An exposed β-strand beside a helix poses a mixed chemical problem: a binder must replace the water around backbone groups and charged side chains while also fitting the nonpolar surface between them. Such a site was the target here, on methylated-DNA--protein-cysteine methyltransferase from Pseudomonadota. All structures, and all effects of edits at the interface, were computed rather than measured.

Target sequence: MKHSPNTLRSRYHSRLGSMTLAASNSQLVGVWFDGQKHQPDPGAWPTSSSDPILQACAEQLDEYFGGARSRFDLPLQLDLGTAFQQQVWRALLSIPSGTTVSYRKLSQGIGKPLAVRAVASAVGRNPFSILVPCHRVLGSDGSLTGYAGGLDRKRELLLHEDALKQ

Starting minibinder, 72 residues: MIVELKVYMLNYIELENGVRVAFYGIDPEGRERRVVVRLPESKFEEIERLGKELVARLYKPDPIQLKIEVEN

Structure prediction before any mutation:
């Protein structure tokens, strides 16, 4: 993905580890656990403590981790991805907190039932950890299978959302 | 003012000249609260250490008693 040269970042420290939040042009362009798969190099992005989109993101993450928020109301720049990726990521946004779907069901739901591996690849390249809930997608047998931020974080997010029995 | 809280979790965001911290805990009246404060840069190492300690305690839950000064 190519990011705007005016991209700003902040670092949010959660109980699941540090995260990079990034925004440009009044939209979020990314939310990553630091060190996760597919995280872009943020080295050139200036830090901002005053950007209103980054502030709103941090506030909504506070509410999410505190149990008071299950849906995010933030402007996301989804057109950073290919048309196929955008289709998959928009479908992820429809998965309610406290629920899970299989990769197969997700593929069927977007009208591409034979493209499960391509859908899984697009799920793994989601640039908006937590906010676009790729952690809510499981294998058909209920296995966690994979997560760009690591399976421990996936499990913790699902437990936080009461989507798994422990 | 001073807020007393048995803290079981904190999240924070780095600011240009400090840190904004969300503390999650139980107040002396037994109510769950979220307390958000801005602290000066001199507090960053303390907050980082406390955050790591609270994460370690997730496997042995043991809240930390804090007195948090908030801006009026």
């Amino acid at each position: 993905m190519k990011h705007s040269p005016n991209t700003l970042r902040s670092r949010y420290h959660s109980r699941l580890g540090s995260m990079t939040l990034a925004a440009s042009n009044s939209q979020l362009v990314g939310v990553w656990f630091d060190g996760q798969k597919h995280q872009p190099d943020p080295g050139a992005w200036p830090t901002s403590s005053s950007d209103p989109i980054l502030q709103a993101c941090a506030e909504q993450l506070d509410e999410y981790f505190g149990g008071a928020r299950s849906r995010f109301d933030l402007p996301l720049q989804l057109d950073l991805g290919t048309a196929f990726q955008q289709q998959v990521w928009r479908a992820l946004l429809s998965i309610p907190s406290g629920t899970t779907v299989s990769y197969r069901k997700l593929s069927q739901g977007i009208g591409k039932p034979l493209a499960v591996r391509a859908v899984a690849s697009a799920v793994g390249r989601n640039p908006f950890s937590i906010l676009v809930p790729c952690h809510r997608v499981l294998g058909s047998d209920g296995s966690l299978t994979g997560y760009a931020g690591g399976l421990d974080r996936k499990r913790e997010l699902l437990l936080h959302e009461d989507a798994l029995k422990q | 003012m001073i807020v007393e809280l048995k803290v079981y979790m904190l999240n924070y965001i780095e600011l240009e000249n400090g840190v904004r911290v969300a503390f999650y805990g139980i107040d002396p009246e037994g109510r769950e609260r979220r307390v958000v404060v801005r602290l000066p840069e001199s507090k960053f190492e303390e907050i980082e250490r406390l955050g790591k300690e609270l994460v370690a305690r997730l496997y042995k839950p043991d809240p930390i008693q804090l007195k948090i000064e908030v801006e009026n």

In the starting model, binder Y12 and E14 paired backbone to backbone with target H13 and R11. Binder M9, N11 and I13 added side-chain contacts from that first strand, while R20, A22 and Y24 on the second strand gathered around D62 of the target helix. Each variant was made from, and compared with, the best design so far, called the reference.

Y12->L/I13->E/E16->H made predicted binding far weaker. Binder Y12 had lain against target H13 and hydrogen-bonded to it, I13 had rested on target S10 and Y12, and E16 had only grazed target S49. The variant could not be placed reliably, so its contacts were unknown. Losing an aromatic ring and putting a carboxylate in a packed position were both plausible costs.

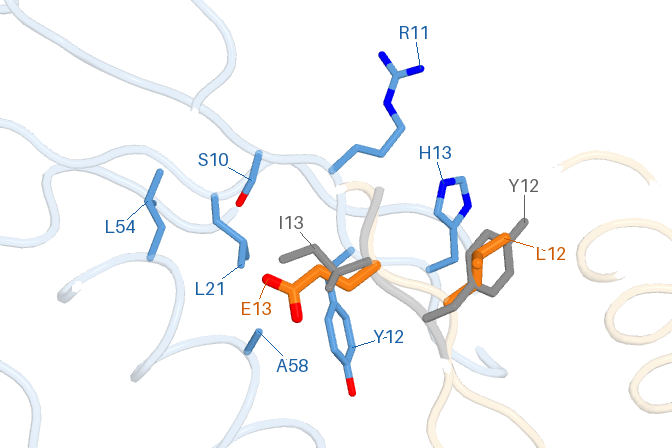
Binder I13->E and Y12->L, laid onto the reference pose, with old side chains gray, new ones orange, and target residues including S10, Y12 and H13 blue. Dashes in these pictures mark polar contacts in a single prediction; the text follows the consensus of the predictions, so the two can differ.

The variant L10->Y/E16->K/A22->G was a far poorer predicted binder. Binder L10 had made no persistent contact and E16 very little, whereas A22 had sat against target D62. No dependable complex emerged. Glycine removes the contacting methyl group and tends to destabilize strands, although its effect could not be separated from the added ring or the charge reversal.

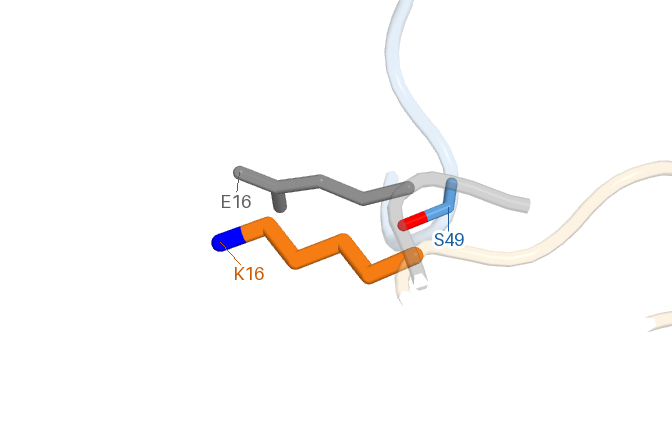
Binder E16->K beside target S49.

M9->F/N11->Q/R20->S was predicted to diminish binding greatly. Binder M9 had leaned on target R15 and F65, N11 had hydrogen-bonded to target Y12 and the R15 backbone, and R20 had formed a salt bridge with target D62. The variant's placement was uncertain. Serine cannot supply that charge pairing, and glutamine's extra methylene may have carried the amide past its partners.

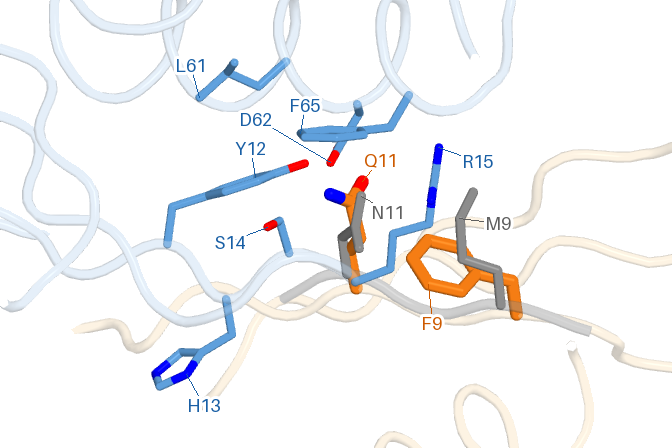
Binder N11->Q and M9->F, laid onto the reference pose, near target Y12, S14, R15 and F65.

With N11->A/Y59->F, predicted binding was much weaker. Besides its hydrogen bonds, binder N11 had fitted against target Y12 and S14, while binder Y59, in a loop, had no lasting partner. The model gave no trustworthy arrangement for the variant. The old contacts pointed to the missing amide as the likelier cause, without excluding a cost from the loop edit.

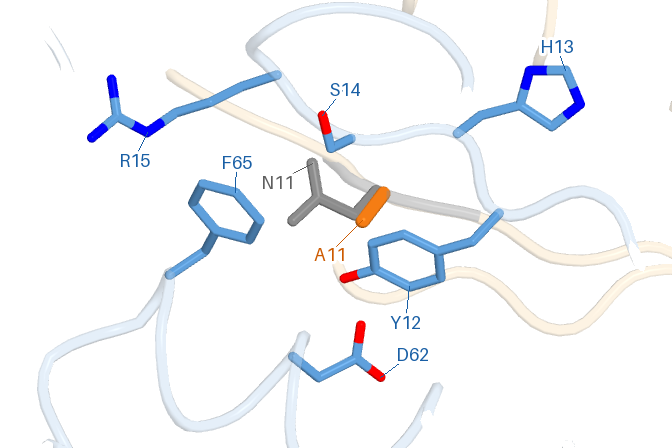
Binder N11->A with target Y12, H13, S14 and R15.

M9->E/Y12->R/E16->Q was predicted to be very harmful. It placed charges where binder M9 had met target R15 and F65 and where binder Y12 had covered target H13, and it neutralized the marginal E16. No clear binding mode remained. Although glutamate can pair with arginine, it was probably a poor substitute for methionine next to a phenyl ring.

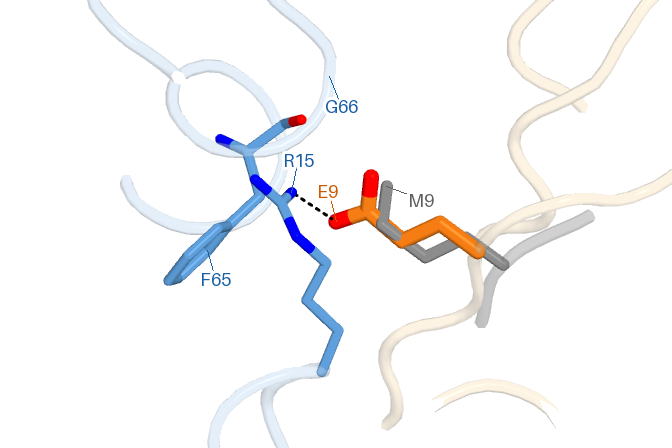
Binder M9->E near target R15, F65 and G66.

Y12->W/Y24->L/R34->N gave a much poorer predicted binder. Binder Y24 had lain over target D62 and G66 and hydrogen-bonded to the D62 backbone, a bond that a leucine side chain cannot make. Tryptophan offered target H13 a larger ring, and binder R34 had only brushed target D62 and E63. With the new complex unresolved, either tyrosine replacement could have accounted for the loss.

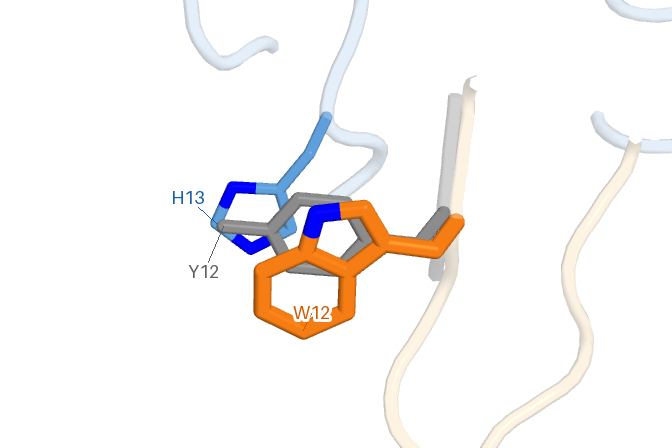
Binder Y12->W beside target H13.

Predicted binding was far weaker for Y12->K/V55->A. Binder Y12 had engaged target H13, and V55, on the binder's helix, had pressed against target R15. The variant found no reliable position. Lysine retains the backbone groups needed for strand pairing but lacks a flat face for the histidine, and shortening the valine may have added to the cost.

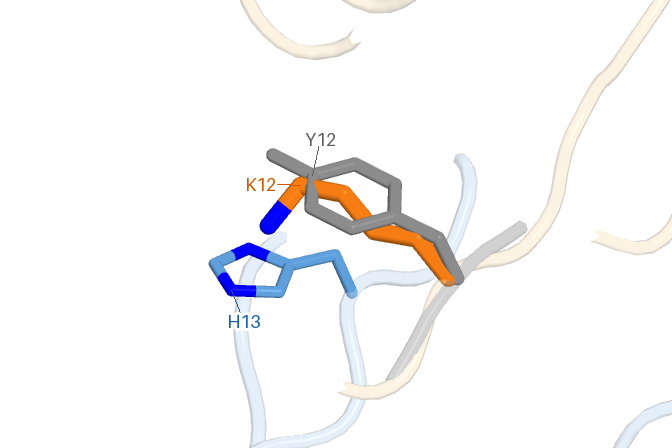
Binder Y12->K, laid onto the reference pose, beside target H13.

N11->A alone was predicted to diminish binding. It removed the amide that had linked target Y12 to the backbone of target R15, and the complex could no longer be modelled with confidence. This single edit showed that the binder's asparagine mattered in its own right, probably because a short polar side chain could pack closely while satisfying nearby hydrogen-bonding groups.

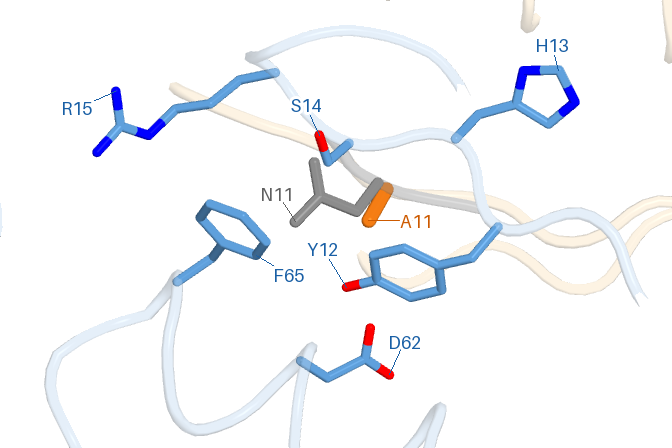
Binder N11->A among target Y12, S14, R15, D62 and F65.

I13->Y/V55->A/Y59->F made predicted binding far stronger. Binder Y13 kept the isoleucine's contacts with target S10 and Y12, extended to S49, Q55 and A58, and hydrogen-bonded to S10 and the S49 backbone. Binder F59 gained contact with target E156, while A55 scarcely reached target R15 and binder L15 lost its packing against target S49.

The tyrosine seemed the main contributor, since its ring and hydroxyl suited a spot where the target's strand, helix and loop met, but no variant isolated it. All three edits were carried forward into the new reference.

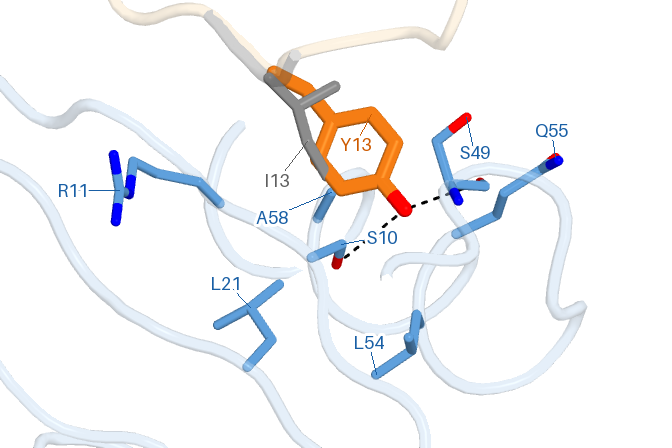
Binder I13->Y among target S10, L21, S49, Q55 and A58.

L15->M/R20->K/R34->E was predicted to be strongly harmful. Binder R20 had been paired with target D62, whereas L15 and R34 had been at the fringe of the interface. The variant's docking was uncertain. Lysine keeps the charge but not the reach or geometry of arginine, and glutamate at binder position 34 may have been repelled by target D62 and E63.

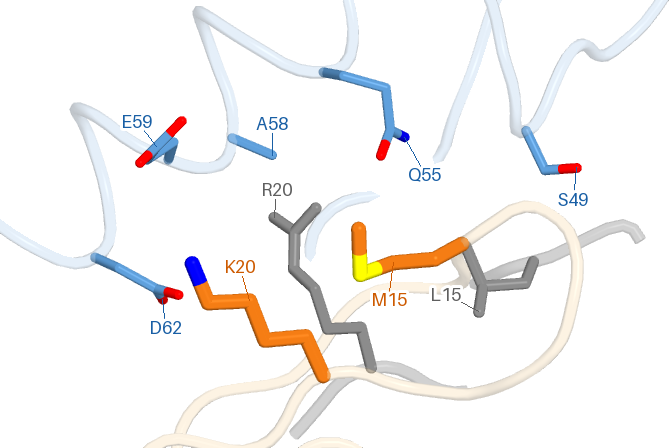
Binder R20->K and L15->M near target S49, Q55, E59 and D62.

A far poorer predicted binder came from Y13->E/A22->K/F59->K. These edits removed the binder ring that had spanned target S10, S49 and A58, enlarged the small residue facing target D62, and replaced the phenyl group touching target E156. No credible pose was obtained. Both lysines were near acidic partners, so any charge attraction was apparently outweighed, perhaps by crowding and lost aromatic packing.

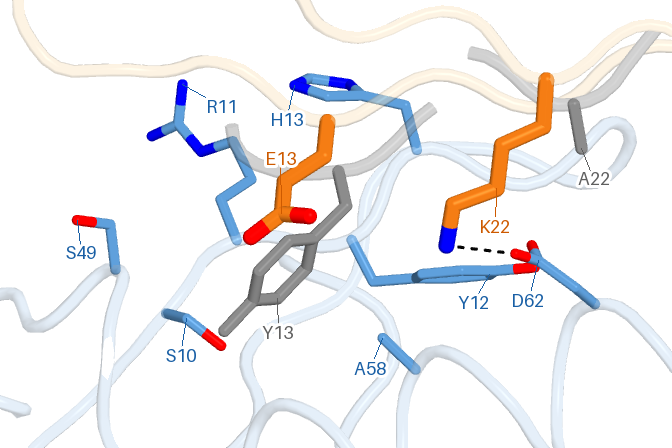
Binder Y13->E and A22->K with target S10, Y12, S49, A58 and D62.

M9->D/Y12->L/E14->N was predicted to diminish binding sharply. Binder Y12 and E14 had provided the strand pairing, and both had also packed against and hydrogen-bonded to target H13. Aspartate put a short, charged group where binder M9 had met target R15 and F65. The new contacts could not be determined, but the result suggested that backbone pairing needed support from side chains.

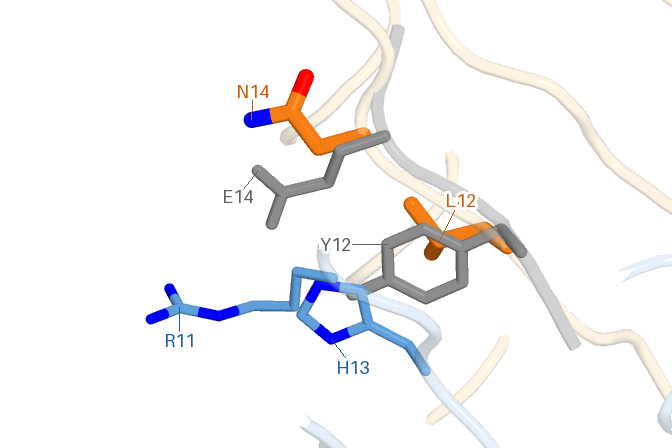
Binder E14->N and Y12->L, laid onto the reference pose, beside target R11 and H13.

For L10->R/N11->Y, predicted binding was much weaker. Binder L10 had only skimmed target R15, while N11 had been tucked against target Y12 and S14. The model did not settle on a complex. Tyrosine was probably too bulky to reproduce the amide's hydrogen bonds, and together with the alanine and glutamine variants it suggested a need for both the size and the polarity of asparagine.

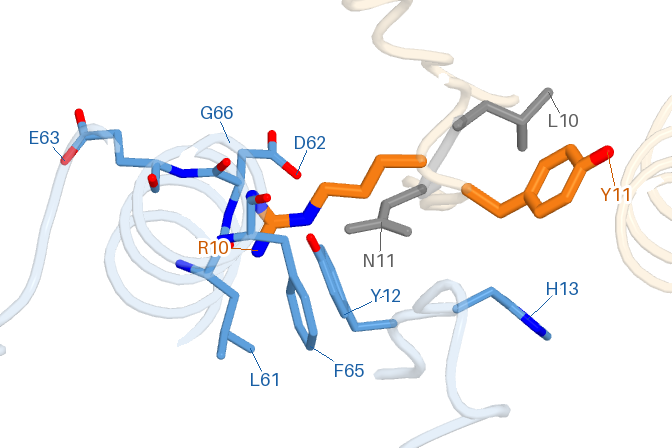
Binder N11->Y and L10->R, laid onto the reference pose, near target Y12, H13, D62 and F65.

R34->M was predicted to boost binding. The arginine, on the binder's third strand, had made only glancing contact with target D62 and E63, whereas methionine packed against D62. A positive charge near these acids might look preferable, but it had formed no salt bridge, and binder R20 already supplied one. A flexible neutral chain may have fitted at a lower cost in desolvation. M34 was kept in the reference.

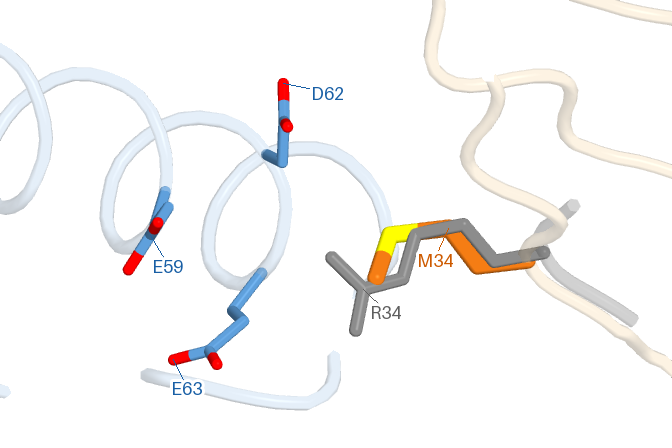
Binder R34->M near target E59, D62 and E63.

The variant L58->P/P61->K was a better predicted binder. Binder L58 had lightly touched target R15 and E156, but neither P58 nor either residue at position 61 made a sustained contact. The gain appeared between them, where binder F59 now lay against target R15. Moving the proline may have reshaped the loop, though the edited residues' own contacts did not explain the result. Both edits entered the reference.

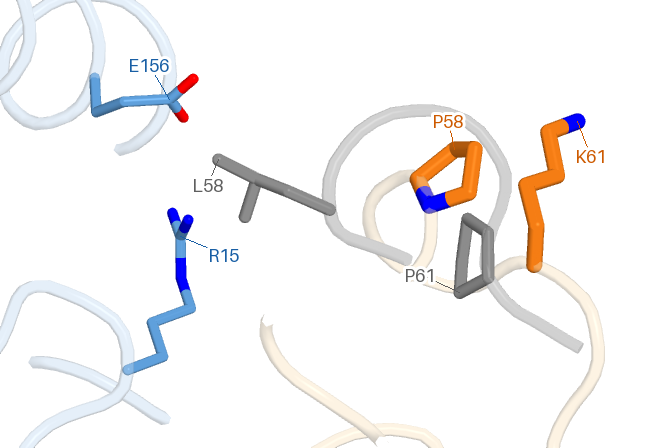
Binder L58->P and P61->K with target R15 and E156.

M9->F/E16->R was predicted to be harmless, leaving binding about the same. Binder F9 met target R15 and F65 as methionine had. In this reference binder E16 hydrogen-bonded to target S49 through both side chain and backbone, and R16 retained only the bond from its backbone. Unless opposing effects cancelled, both edits were tolerated, which pointed to the other edits in M9->F/N11->Q/R20->S as the source of that loss. The reference was unchanged.

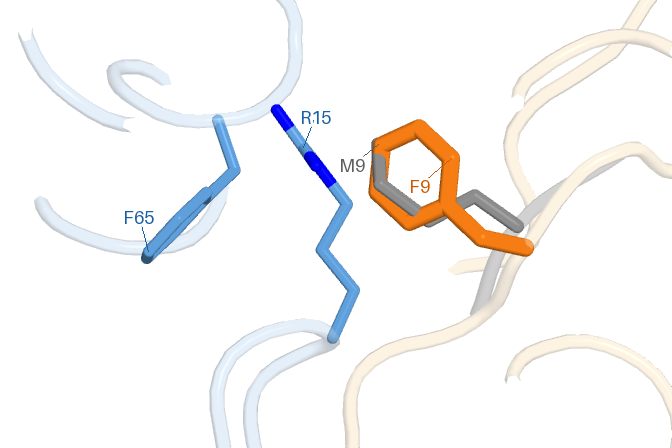
Binder M9->F beside target R15 and F65.

The best design overall carried I13->Y/R34->M/V55->A/L58->P/Y59->F/P61->K. It was a far better predicted binder than the starting design, and its interface was modelled with confidence.

Final sequence: MIVELKVYMLNYYELENGVRVAFYGIDPEGRERMVVVRLPESKFEEIERLGKELAARPFKKDPIQLKIEVEN

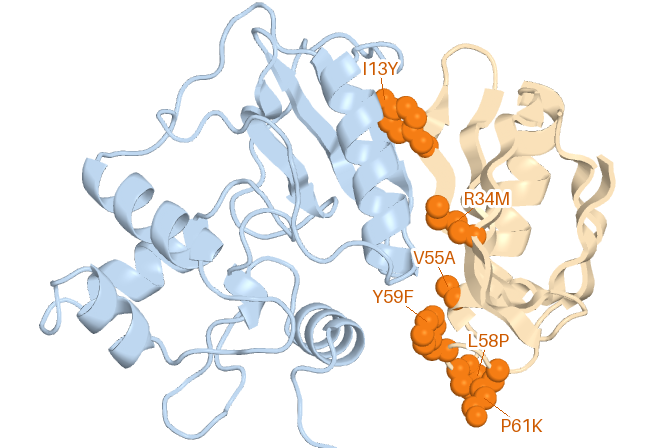
The whole final complex, with the target pale blue, the binder pale orange, and side chains that differ from the start shown as orange spheres.

The predictions favored a binder that paired with the target's strand and supported that pairing with closely fitted side chains. On the binder's first strand, this meant methionine or phenylalanine at 9 against target R15 and F65, asparagine at 11 for target Y12 and the R15 backbone, and tyrosine at 12 with glutamate at 14 around target H13. Tyrosine at 13 reached most widely, hydrogen-bonding to target S10 and S49 and, in the final model, also touching target Y12, L21, Q55 and A58.

Around target D62, the favored binder residues were arginine at 20 for the salt bridge, a small alanine at 22, tyrosine at 24 for the bond to the target backbone, and methionine at 34 for packing. At the edges, a binder loop presented F59 to target R15, and position 16 met target S49 with either charge. The predictions disfavored replacing binder N11, as well as variants that put charges at 9, 12, 13 or 22 or gave up Y12, R20 or Y24, although only the asparagine among these was tested on its own.